Client: The target is a DUF4440 domain-containing protein: MQAAVDGEMRLLDPEVRASPDRVLELLDPEFTEIGASGRWWDVESILTVTSGGSISPESPVKVSDMSGAVLAPGIVHLTYFADNQGRRVWRSSLWRSTETGWRLYFHQGTSAG

The starting binder is a nanobody: QVQLQESGGGLVQAGGSLRLSCTTSGFDIDNYVLSWFRQAPGEEREFVGAIIVSRDKTYYADSVKGRFTISRDNAKNTFYLQMNSLKTEDTAVYYCAAYRPRIFDDDPPESKSYWGQGTQVTVSS

The two are predicted to dock like this:
Amino acid sequence: MQAAVDGEMRLLDPEVRASPDRVLELLDPEFTEIGASGRWWDVESILTVTSGGSISPESPVKVSDMSGAVLAPGIVHLTYFADNQGRRVWRSSLWRSTETGWRLYFHQGTSAG
Amino acid sequence: QVQLQESGGGLVQAGGSLRLSCTTSGFDIDNYVLSWFRQAPGEEREFVGAIIVSRDKTYYADSVKGRFTISRDNAKNTFYLQMNSLKTEDTAVYYCAAYRPRIFDDDPPESKSYWGQGTQVTVSS
């Protein structure tokens, strides 16, 4: 439980997100994501598609309503609300334990409108 | 401040080889994905390959796997695209780029993509 929560919070940390190595350390090789925009992503596409080009002041993502459940041994489901400078998204993540640590297997964001 | 500049383009016969260079300045390349893209006239820009310098890990588009190799120099200011077994379909303007990964459909801090000016590669039959 706590390792998955800690991993999720790192992927929301601006310093971690600015480092390809730190991001990749937290991702499962089979990682996929459905973004709040409706776009599908995997490890390759998050590395091969350039940034959106938007220039915004950096600020921490505000997390609330974090909830976790152990669905099976080594599998944790997290849900939470994220507010990034007014971009409000409900987020859902599946973390799984591996021999090298906990890895994000799946993530989905849903715009909270 | 941030600059990327391609060099090494030119005319080459099919089956031949060419090595492109991208010289970088104004940023720490260990904190970026470094990539090559290409664009033929009338077509969309296409990903060719990338290197994560801090992990010494490379990724390639299926169309170039086994023929193209990305590497970097020890000074960490230049990375290369070695193109072997070139085909006429490889004809394009090649661009180098630096950017940070996008996770959770959010832009990272200082999330700009930086691009070189491009270098022409022409593969004749």
């Amino acid at each position: 439980m706590q390792a998955a929560v800690d991993g999720e919070m790192r992927l929301l940390d601006p310093e971690v997100r600015a480092s390809p190595d730190r991001v990749l350390e937290l991702l499962d090789p089979e990682f996929t994501e459905i973004g709040a925009s409706g776009r599908w992503w995997d490890v390759e596409s998050i590395l091969t598609v350039t940034s959106g080009g938007s220039i915004s002041p950096e600020s921490p993502v505000k997390v609330s309503d974090m909830s976790g459940a152990v669905l099976a041994p080594g599998i944790v489901h997290l849900t939470y609300f994220a507010d990034n400078q007014g971009r409000r998204v409900w987020r859902s993540s599946l973390w799984r334990s591996t021999e090298t640590g906990w890895r994000l297997y799946f993530h989905q964001g849903t715009s909270a409108g | 401040q941030v600059q990327l500049q391609e060099s090494g383009g030119g005319l080459v016969q099919a089956g031949g080889s060419l090595r492109l260079s991208c010289t970088t300045s104004g940023f720490d390349i260990d904190n970026y994905v470094l990539s090559w893209f290409r664009q033929a006239p009338g077509e969309e820009r296409e990903f060719v390959g990338a290197i994560i310098v801090s992990r010494d890990k490379t990724y390639y588009a299926d169309s170039v796997k086994g023929r193209f190799t990305i590497s970097r120099d020890n000074a960490k200011n230049t990375f290369y695209l070695q193109m072997n077994s070139l085909k006429t379909e490889d004809t394009a303007v090649y661009y180098c780029a630096a950017y940070r990964p996008r996770i959770f459909d959010d832009d990272p801090p200082e999330s700009k993509s930086y691009w070189g000016q491009g270098t022409q590669v022409t593969v004749s039959s």

Where do they meet?

Consultant: Numbering each chain sequentially, the binder's CDR3 runs from target Pro20 and Leu47, both in helices, to target Glu33 and Gly35 on a strand. CDR1 and CDR2 gather around target Pro20, while framework residues cover target Thr48 and Thr50. All structures and outcomes here are computed, not measured.

Client: What does the first round show, with arginine in place of binder Pro101?

Consultant: It is a much poorer predicted binder than the starting design, which remains the parent, meaning the best so far. Proline rests against target Pro20 and Leu47, whereas the mutant cannot be placed reliably. A long, charged side chain probably suits this nonpolar patch badly.

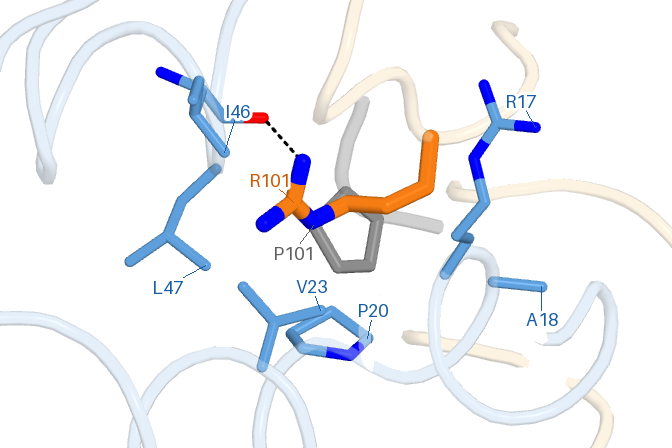
Arginine (orange) in place of binder Pro101 (gray), with target residues including Pro20 and Leu47 in blue. Throughout, dashed lines are the polar contacts of just the one model drawn; some don't hold up in repeat predictions, and the text doesn't count them.

Client: And isoleucine in place of Arg100, next door?

Consultant: The modelled interaction gets weaker. Either residue touches target Ala18, and the mutant even adds contacts elsewhere, so the contacts leave the decline unexplained.

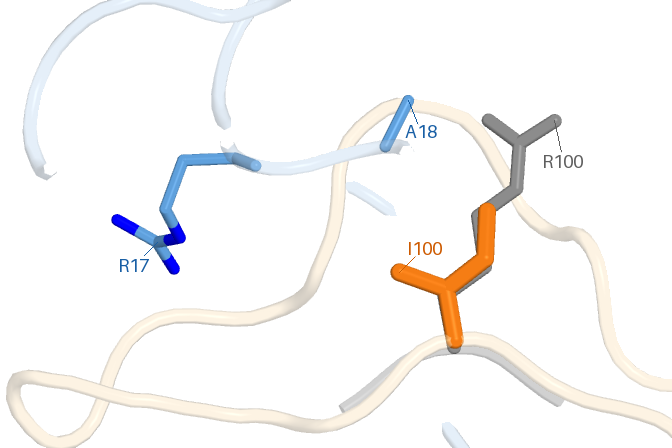
Isoleucine in place of binder Arg100, near target Arg17 and Ala18.

Client: What about glutamate in place of Tyr32, in CDR1?

Consultant: That is predicted to be deleterious. Tyrosine only grazes target Pro20, yet the mutant has no dependable placement. The ring may help support the binder's own loops.

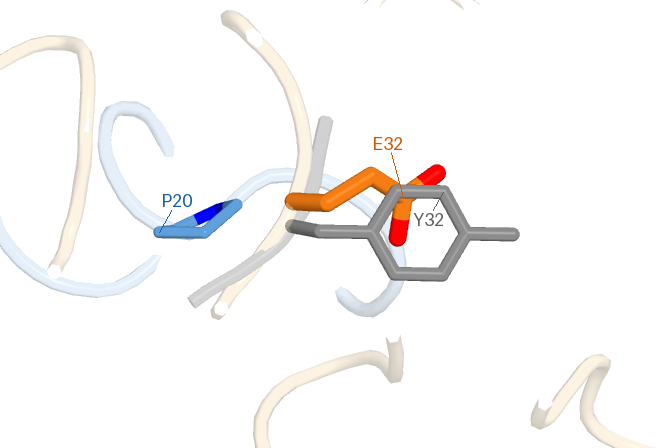
Glutamate in place of binder Tyr32, near target Pro20.

Client: Suppose CDR3 takes leucine in place of Arg100, valine in place of Phe104 and arginine in place of Lys112?

Consultant: Predicted binding is far weaker, and the docking becomes uncertain. In the parent, Arg100 meets target Ala18, Lys112 meets target Ile55, and Phe104 nestles among target Leu11, Leu12, Leu104 and His107. Valine may underfill that pocket, but no mutation can be singled out.

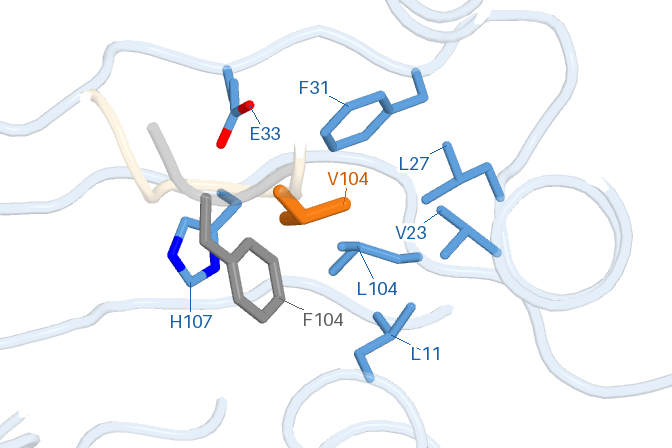
Valine in place of binder Phe104, with target Leu11, Leu104 and His107.

Client: How does tryptophan in place of Asp107 fare?

Consultant: It is a better predicted binder and becomes the parent. Aspartate merely brushes target Arg17, while tryptophan spreads from CDR3 across target Leu12, Arg17, Val61, Asn84 and Arg91. A broad aromatic ring can cover nonpolar surface and lie against arginines, which plausibly explains the gain.

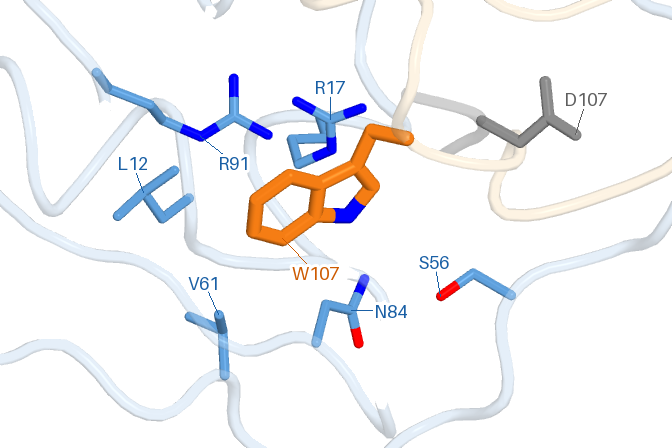
Tryptophan in place of binder Asp107, with the old binder overlaid on the new pose, near target Leu12, Arg17 and Arg91.

Client: And serine in place of Pro101?

Consultant: The modelled interaction gets much weaker, with no trustworthy arrangement to inspect. Small, polar serine fares as arginine does, suggesting that target Pro20 and Leu47 favor a nonpolar partner.

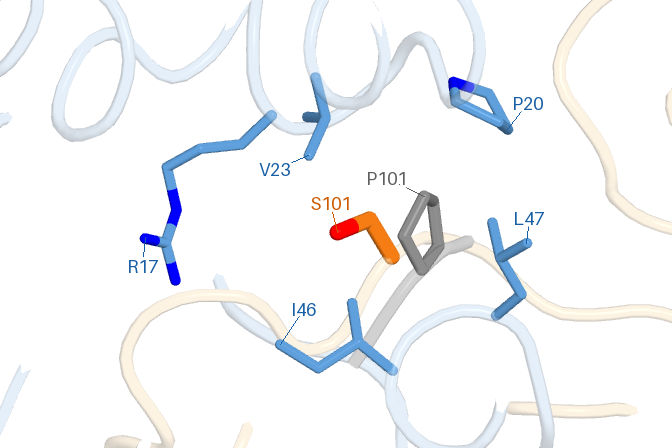
Serine in place of binder Pro101, near target Pro20, Val23 and Leu47.

Client: What happens with glycine in place of Trp107?

Consultant: It is predicted to bind more weakly. The ring's packing gives way to glancing contact with target Arg17 and the loop from Gly53 to Ile55. A new salt bridge from binder Asp106 to target Arg87 apparently cannot compensate.

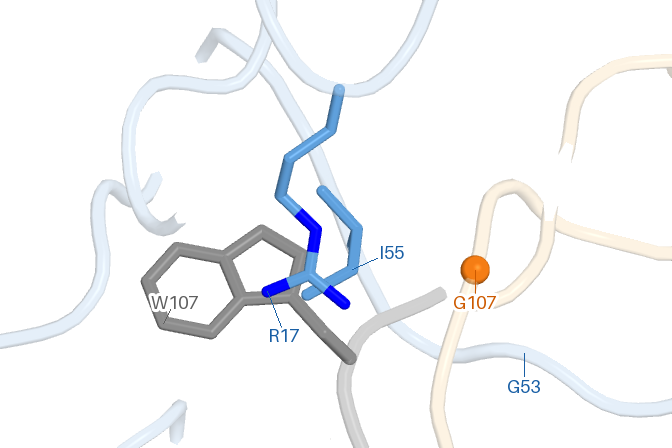
Glycine in place of binder Trp107, with the old binder overlaid on the new pose, near target Arg17, Gly53 and Ile55.

Client: What of a round with isoleucine in place of Tyr32, threonine in place of Arg102 and serine in place of Glu110?

Consultant: The set is predicted to be strongly deleterious, and the binder's position is unresolved. The parent's Arg102 leans on target Trp41 and pairs backbones with target Ile46, while its Glu110 forms a salt bridge with target Arg17. Disturbing either could matter, as could losing Tyr32.

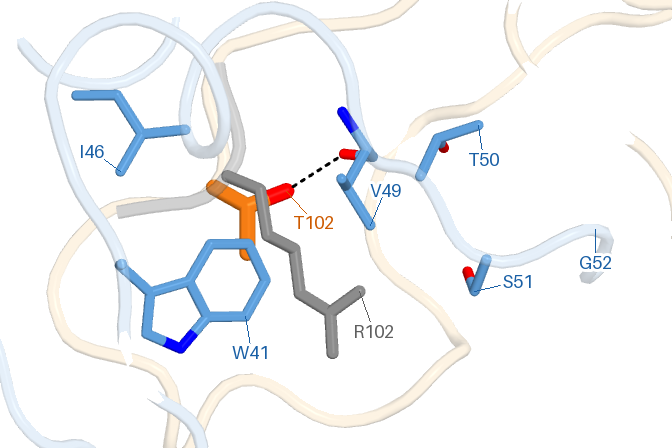
Threonine in place of binder Arg102, near target Trp41, Ile46 and Ser51.

Client: And alanine in place of Asn31, in CDR1?

Consultant: That makes a much poorer predicted binder. Both residues only skim target Ala18 and Pro20. Farther away, binder Arg102 loses packing with target Ile46, and binder Pro108 with target Ile55 and Arg87, but nothing local explains so large a drop.

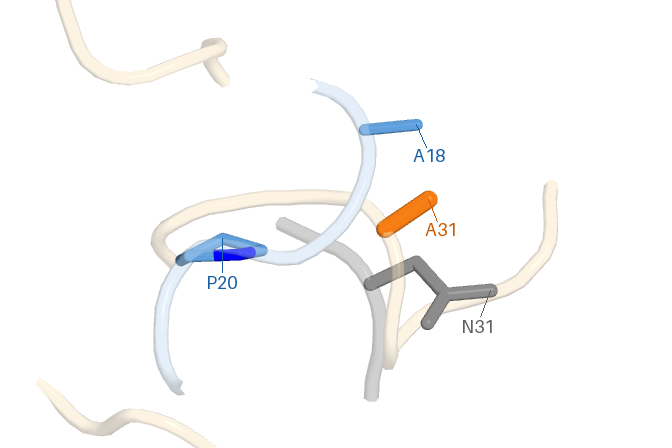
Alanine in place of binder Asn31, near target Ala18 and Pro20.

Client: What does glutamate in place of Asp105 do?

Consultant: It is predicted to bind more tightly, so Glu105 joins Trp107 in the parent. It keeps aspartate's hydrogen bonds to target Glu33, Ala36, Ser37 and Trp41, and now also packs against Ser37 and bonds to its backbone. The extra carbon may carry the charge toward these partners and away from the negative target Glu33, although binder Asp106 now approaches that residue.

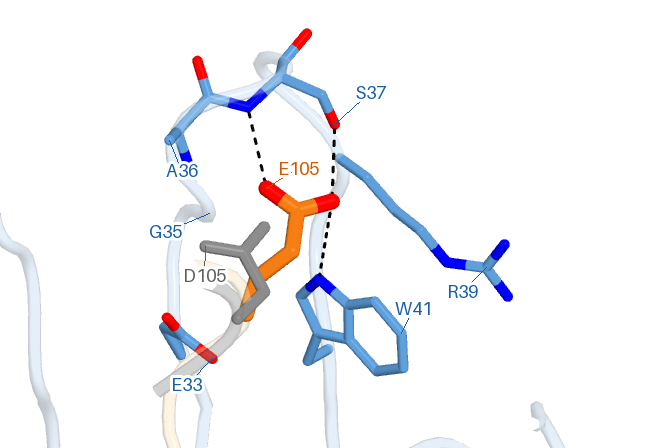
Glutamate in place of binder Asp105, with target Glu33, Ser37 and Trp41.

Client: How about tyrosine in place of Asn31, with isoleucine in place of both Val33 and Pro101?

Consultant: Together they are predicted to be neutral, and the parent stays. Binder Tyr31 reaches target Ala18, and binder Ile33 keeps valine's contacts with target Pro20 and Leu47. Binder Ile101 retains target Pro20 and trades Leu47 for Val23, Leu24 and Ile46. That fits a nonpolar preference at 101, though opposing effects could be cancelling.

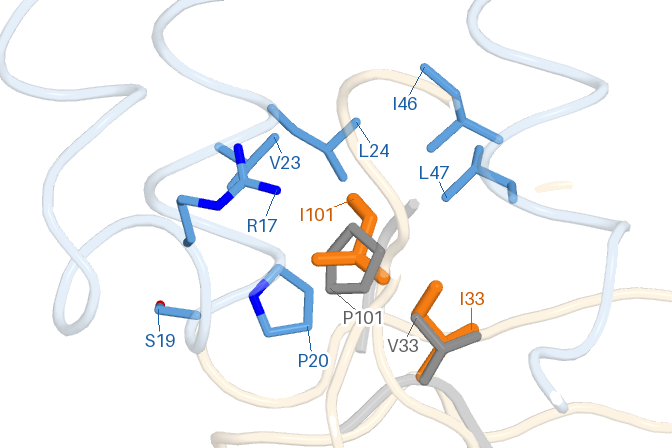
Isoleucine in place of binder Pro101 and Val33, near target Pro20, Val23 and Leu47.

Client: And glycine in place of Trp107, now that Glu105 is present?

Consultant: Here the modelled interaction gets far weaker. Tryptophan covers target Leu12, Arg17, Val61, Ala82 and Arg91, whereas glycine hardly reaches target Gly53. The ring seems to matter in both parents.

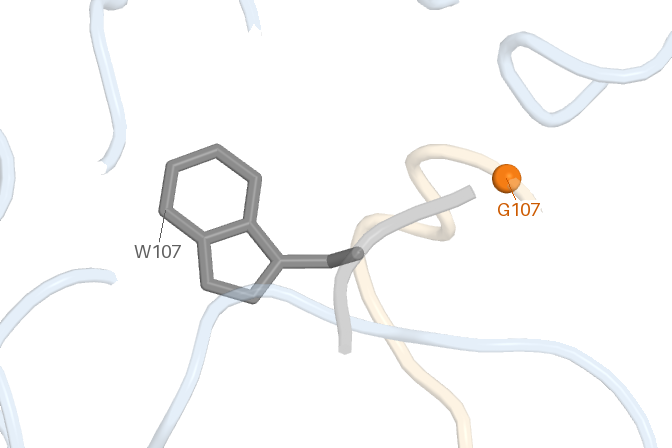
Glycine in place of binder Trp107, with the old binder overlaid on the new pose and no target residue close enough to draw.

Client: What follows from proline in place of Arg102, leucine in place of Ile103 and glutamine in place of Asp106?

Consultant: Predicted binding weakens, and the binder shifts on the target. Its Leu103 still meets target Leu27 and Phe31. However, proline, which has no backbone NH, loses the pairing with target Ile46, and uncharged glutamine gives up the salt bridge to target Arg91. Either loss could contribute.

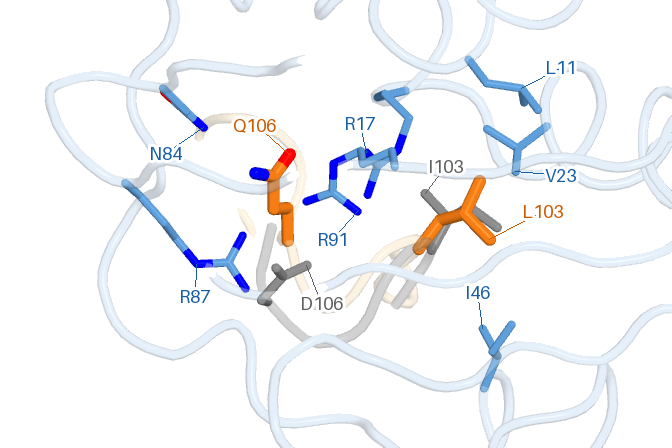
Leucine in place of binder Ile103 and glutamine in place of Asp106, with target Leu11, Arg17 and Arg91.

Client: And tyrosine in place of Phe104?

Consultant: Predicted binding is about the same, so the parent keeps phenylalanine. Both rings sit against target Leu12, Leu104 and His107. The hydroxyl adds hydrogen bonds to target Glu8 and His107, perhaps only repaying the cost of taking it out of water.

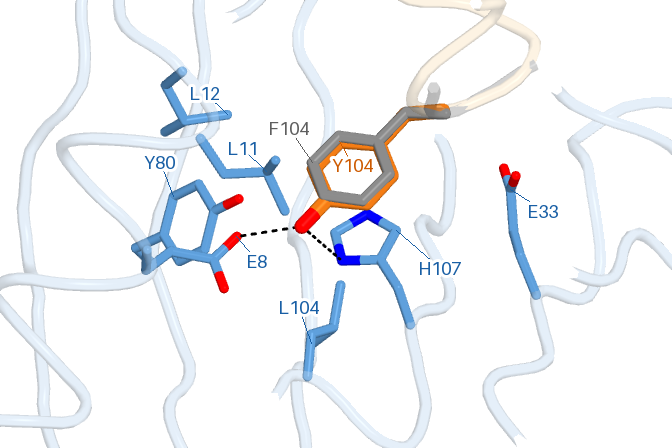
Tyrosine in place of binder Phe104, with target Glu8, Leu12 and His107.

Client: What about tryptophan in place of Ile103, phenylalanine in place of Glu110 and valine in place of Lys112?

Consultant: This design is predicted to bind much more weakly. Tryptophan reaches target Pro20, Val23 and Leu24, but binder Arg102 loses target Trp41 and its backbone bond to Ile46, and binder Phe104 loses target Leu12, which suggests crowding. Valine settles on target Ile55. The salt bridge from binder Glu110 to target Arg17 also disappears, so the cause may be shared.

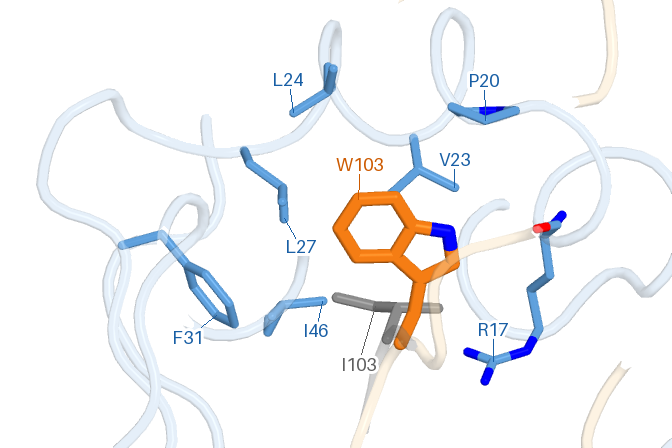
Tryptophan in place of binder Ile103, among target Arg17, Val23 and Leu27.

Client: How does a round go with histidine in place of Tyr99, glycine in place of Trp107 and aspartate in place of Glu110?

Consultant: It yields a poorer predicted binder. Aspartate preserves the salt bridge to target Arg17, but histidine lacks tyrosine's hydrogen bond to the target Leu47 backbone, and the tryptophan packing is gone. Glycine alone is already unfavorable there, so this says little about the other mutations.

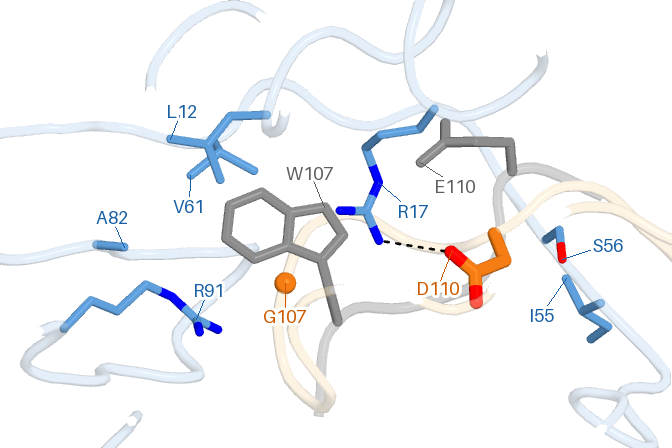
Glycine in place of binder Trp107 and aspartate in place of Glu110, with target Leu12, Arg17 and Arg91.

Client: And glycine in place of Tyr99, with valine in place of both Pro101 and Glu110?

Consultant: The combination is predicted to be deleterious. Glycine loses tyrosine's hold on target Leu47 and scarcely meets target Thr50. Binder Val101 still touches target Pro20, while binder Val110 keeps glutamate's packing but cannot form a salt bridge with target Arg17. Their effects cannot be separated.

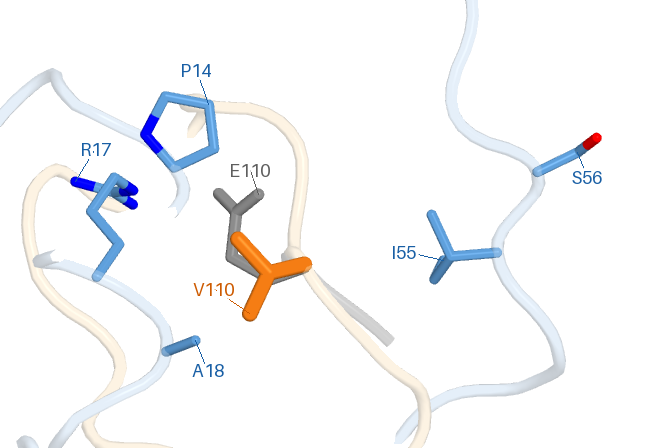
Valine in place of binder Glu110, near target Pro14, Arg17 and Ala18.

Client: What about glycine in place of Asn31, serine in place of Arg100 and arginine in place of Ser111?

Consultant: The modelled interaction gets stronger, and all three mutations are kept. Binder Ser111 only brushes target Ile55, whereas the longer arginine lies against target Ala18 and hydrogen-bonds to its backbone. Binder Ser100 preserves the old contacts with that same alanine, and Gly31 stays peripheral. Arg111 is a plausible contributor, but no round isolates it.

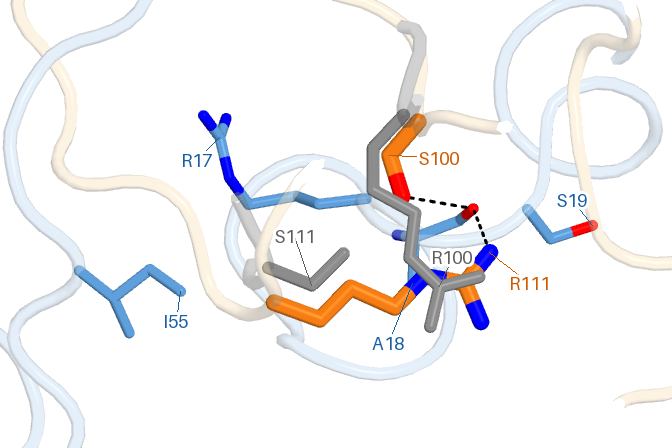
Serine in place of binder Arg100 and arginine in place of Ser111, near target Ala18 and Ile55.

Client: Which design is best overall?

Consultant: That one, a far better predicted binder than the start, with a confidently modelled interface. It carries Gly31, Ser100, Glu105, Trp107 and Arg111: QVQLQESGGGLVQAGGSLRLSCTTSGFDIDGYVLSWFRQAPGEEREFVGAIIVSRDKTYYADSVKGRFTISRDNAKNTFYLQMNSLKTEDTAVYYCAAYSPRIFEDWPPERKSYWGQGTQVTVSS

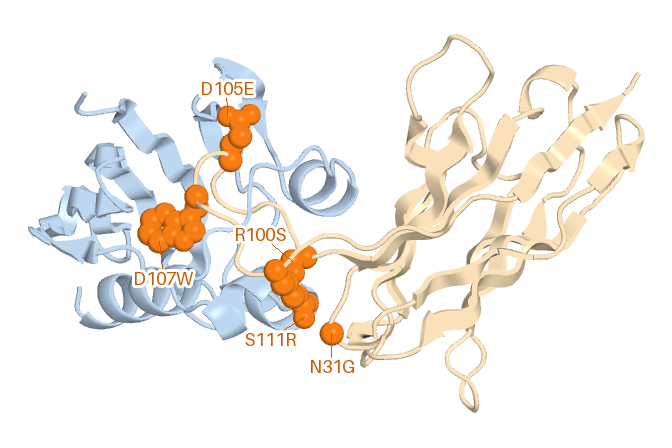
The final complex, with the target pale blue, the binder pale orange and side chains that differ from the start as orange spheres.

Client: So what does this target want from a binder?

Consultant: The predictions favor an interface carried by CDR3. The clearest gains are tryptophan at 107, covering target Leu12, Arg17, Val61 and Arg91, and glutamate at 105, hydrogen-bonding to target Ser37 and Trp41. They also favor a nonpolar residue such as proline at 101, against target Pro20, and accept phenylalanine or tyrosine at 104.

Evidence from combined mutations is less certain. It supports keeping binder Tyr99, the backbone pairing of Arg102, a medium-sized nonpolar residue at 103 and acidic residues at 106 and 110, and adopting Gly31, Ser100 and Arg111 together.

The predictions argue against arginine or serine at binder position 101, glycine at 107 and isoleucine at 100. They also disfavor alanine at 31 and glutamate at 32, so a residue that hardly meets the target is not necessarily free to change.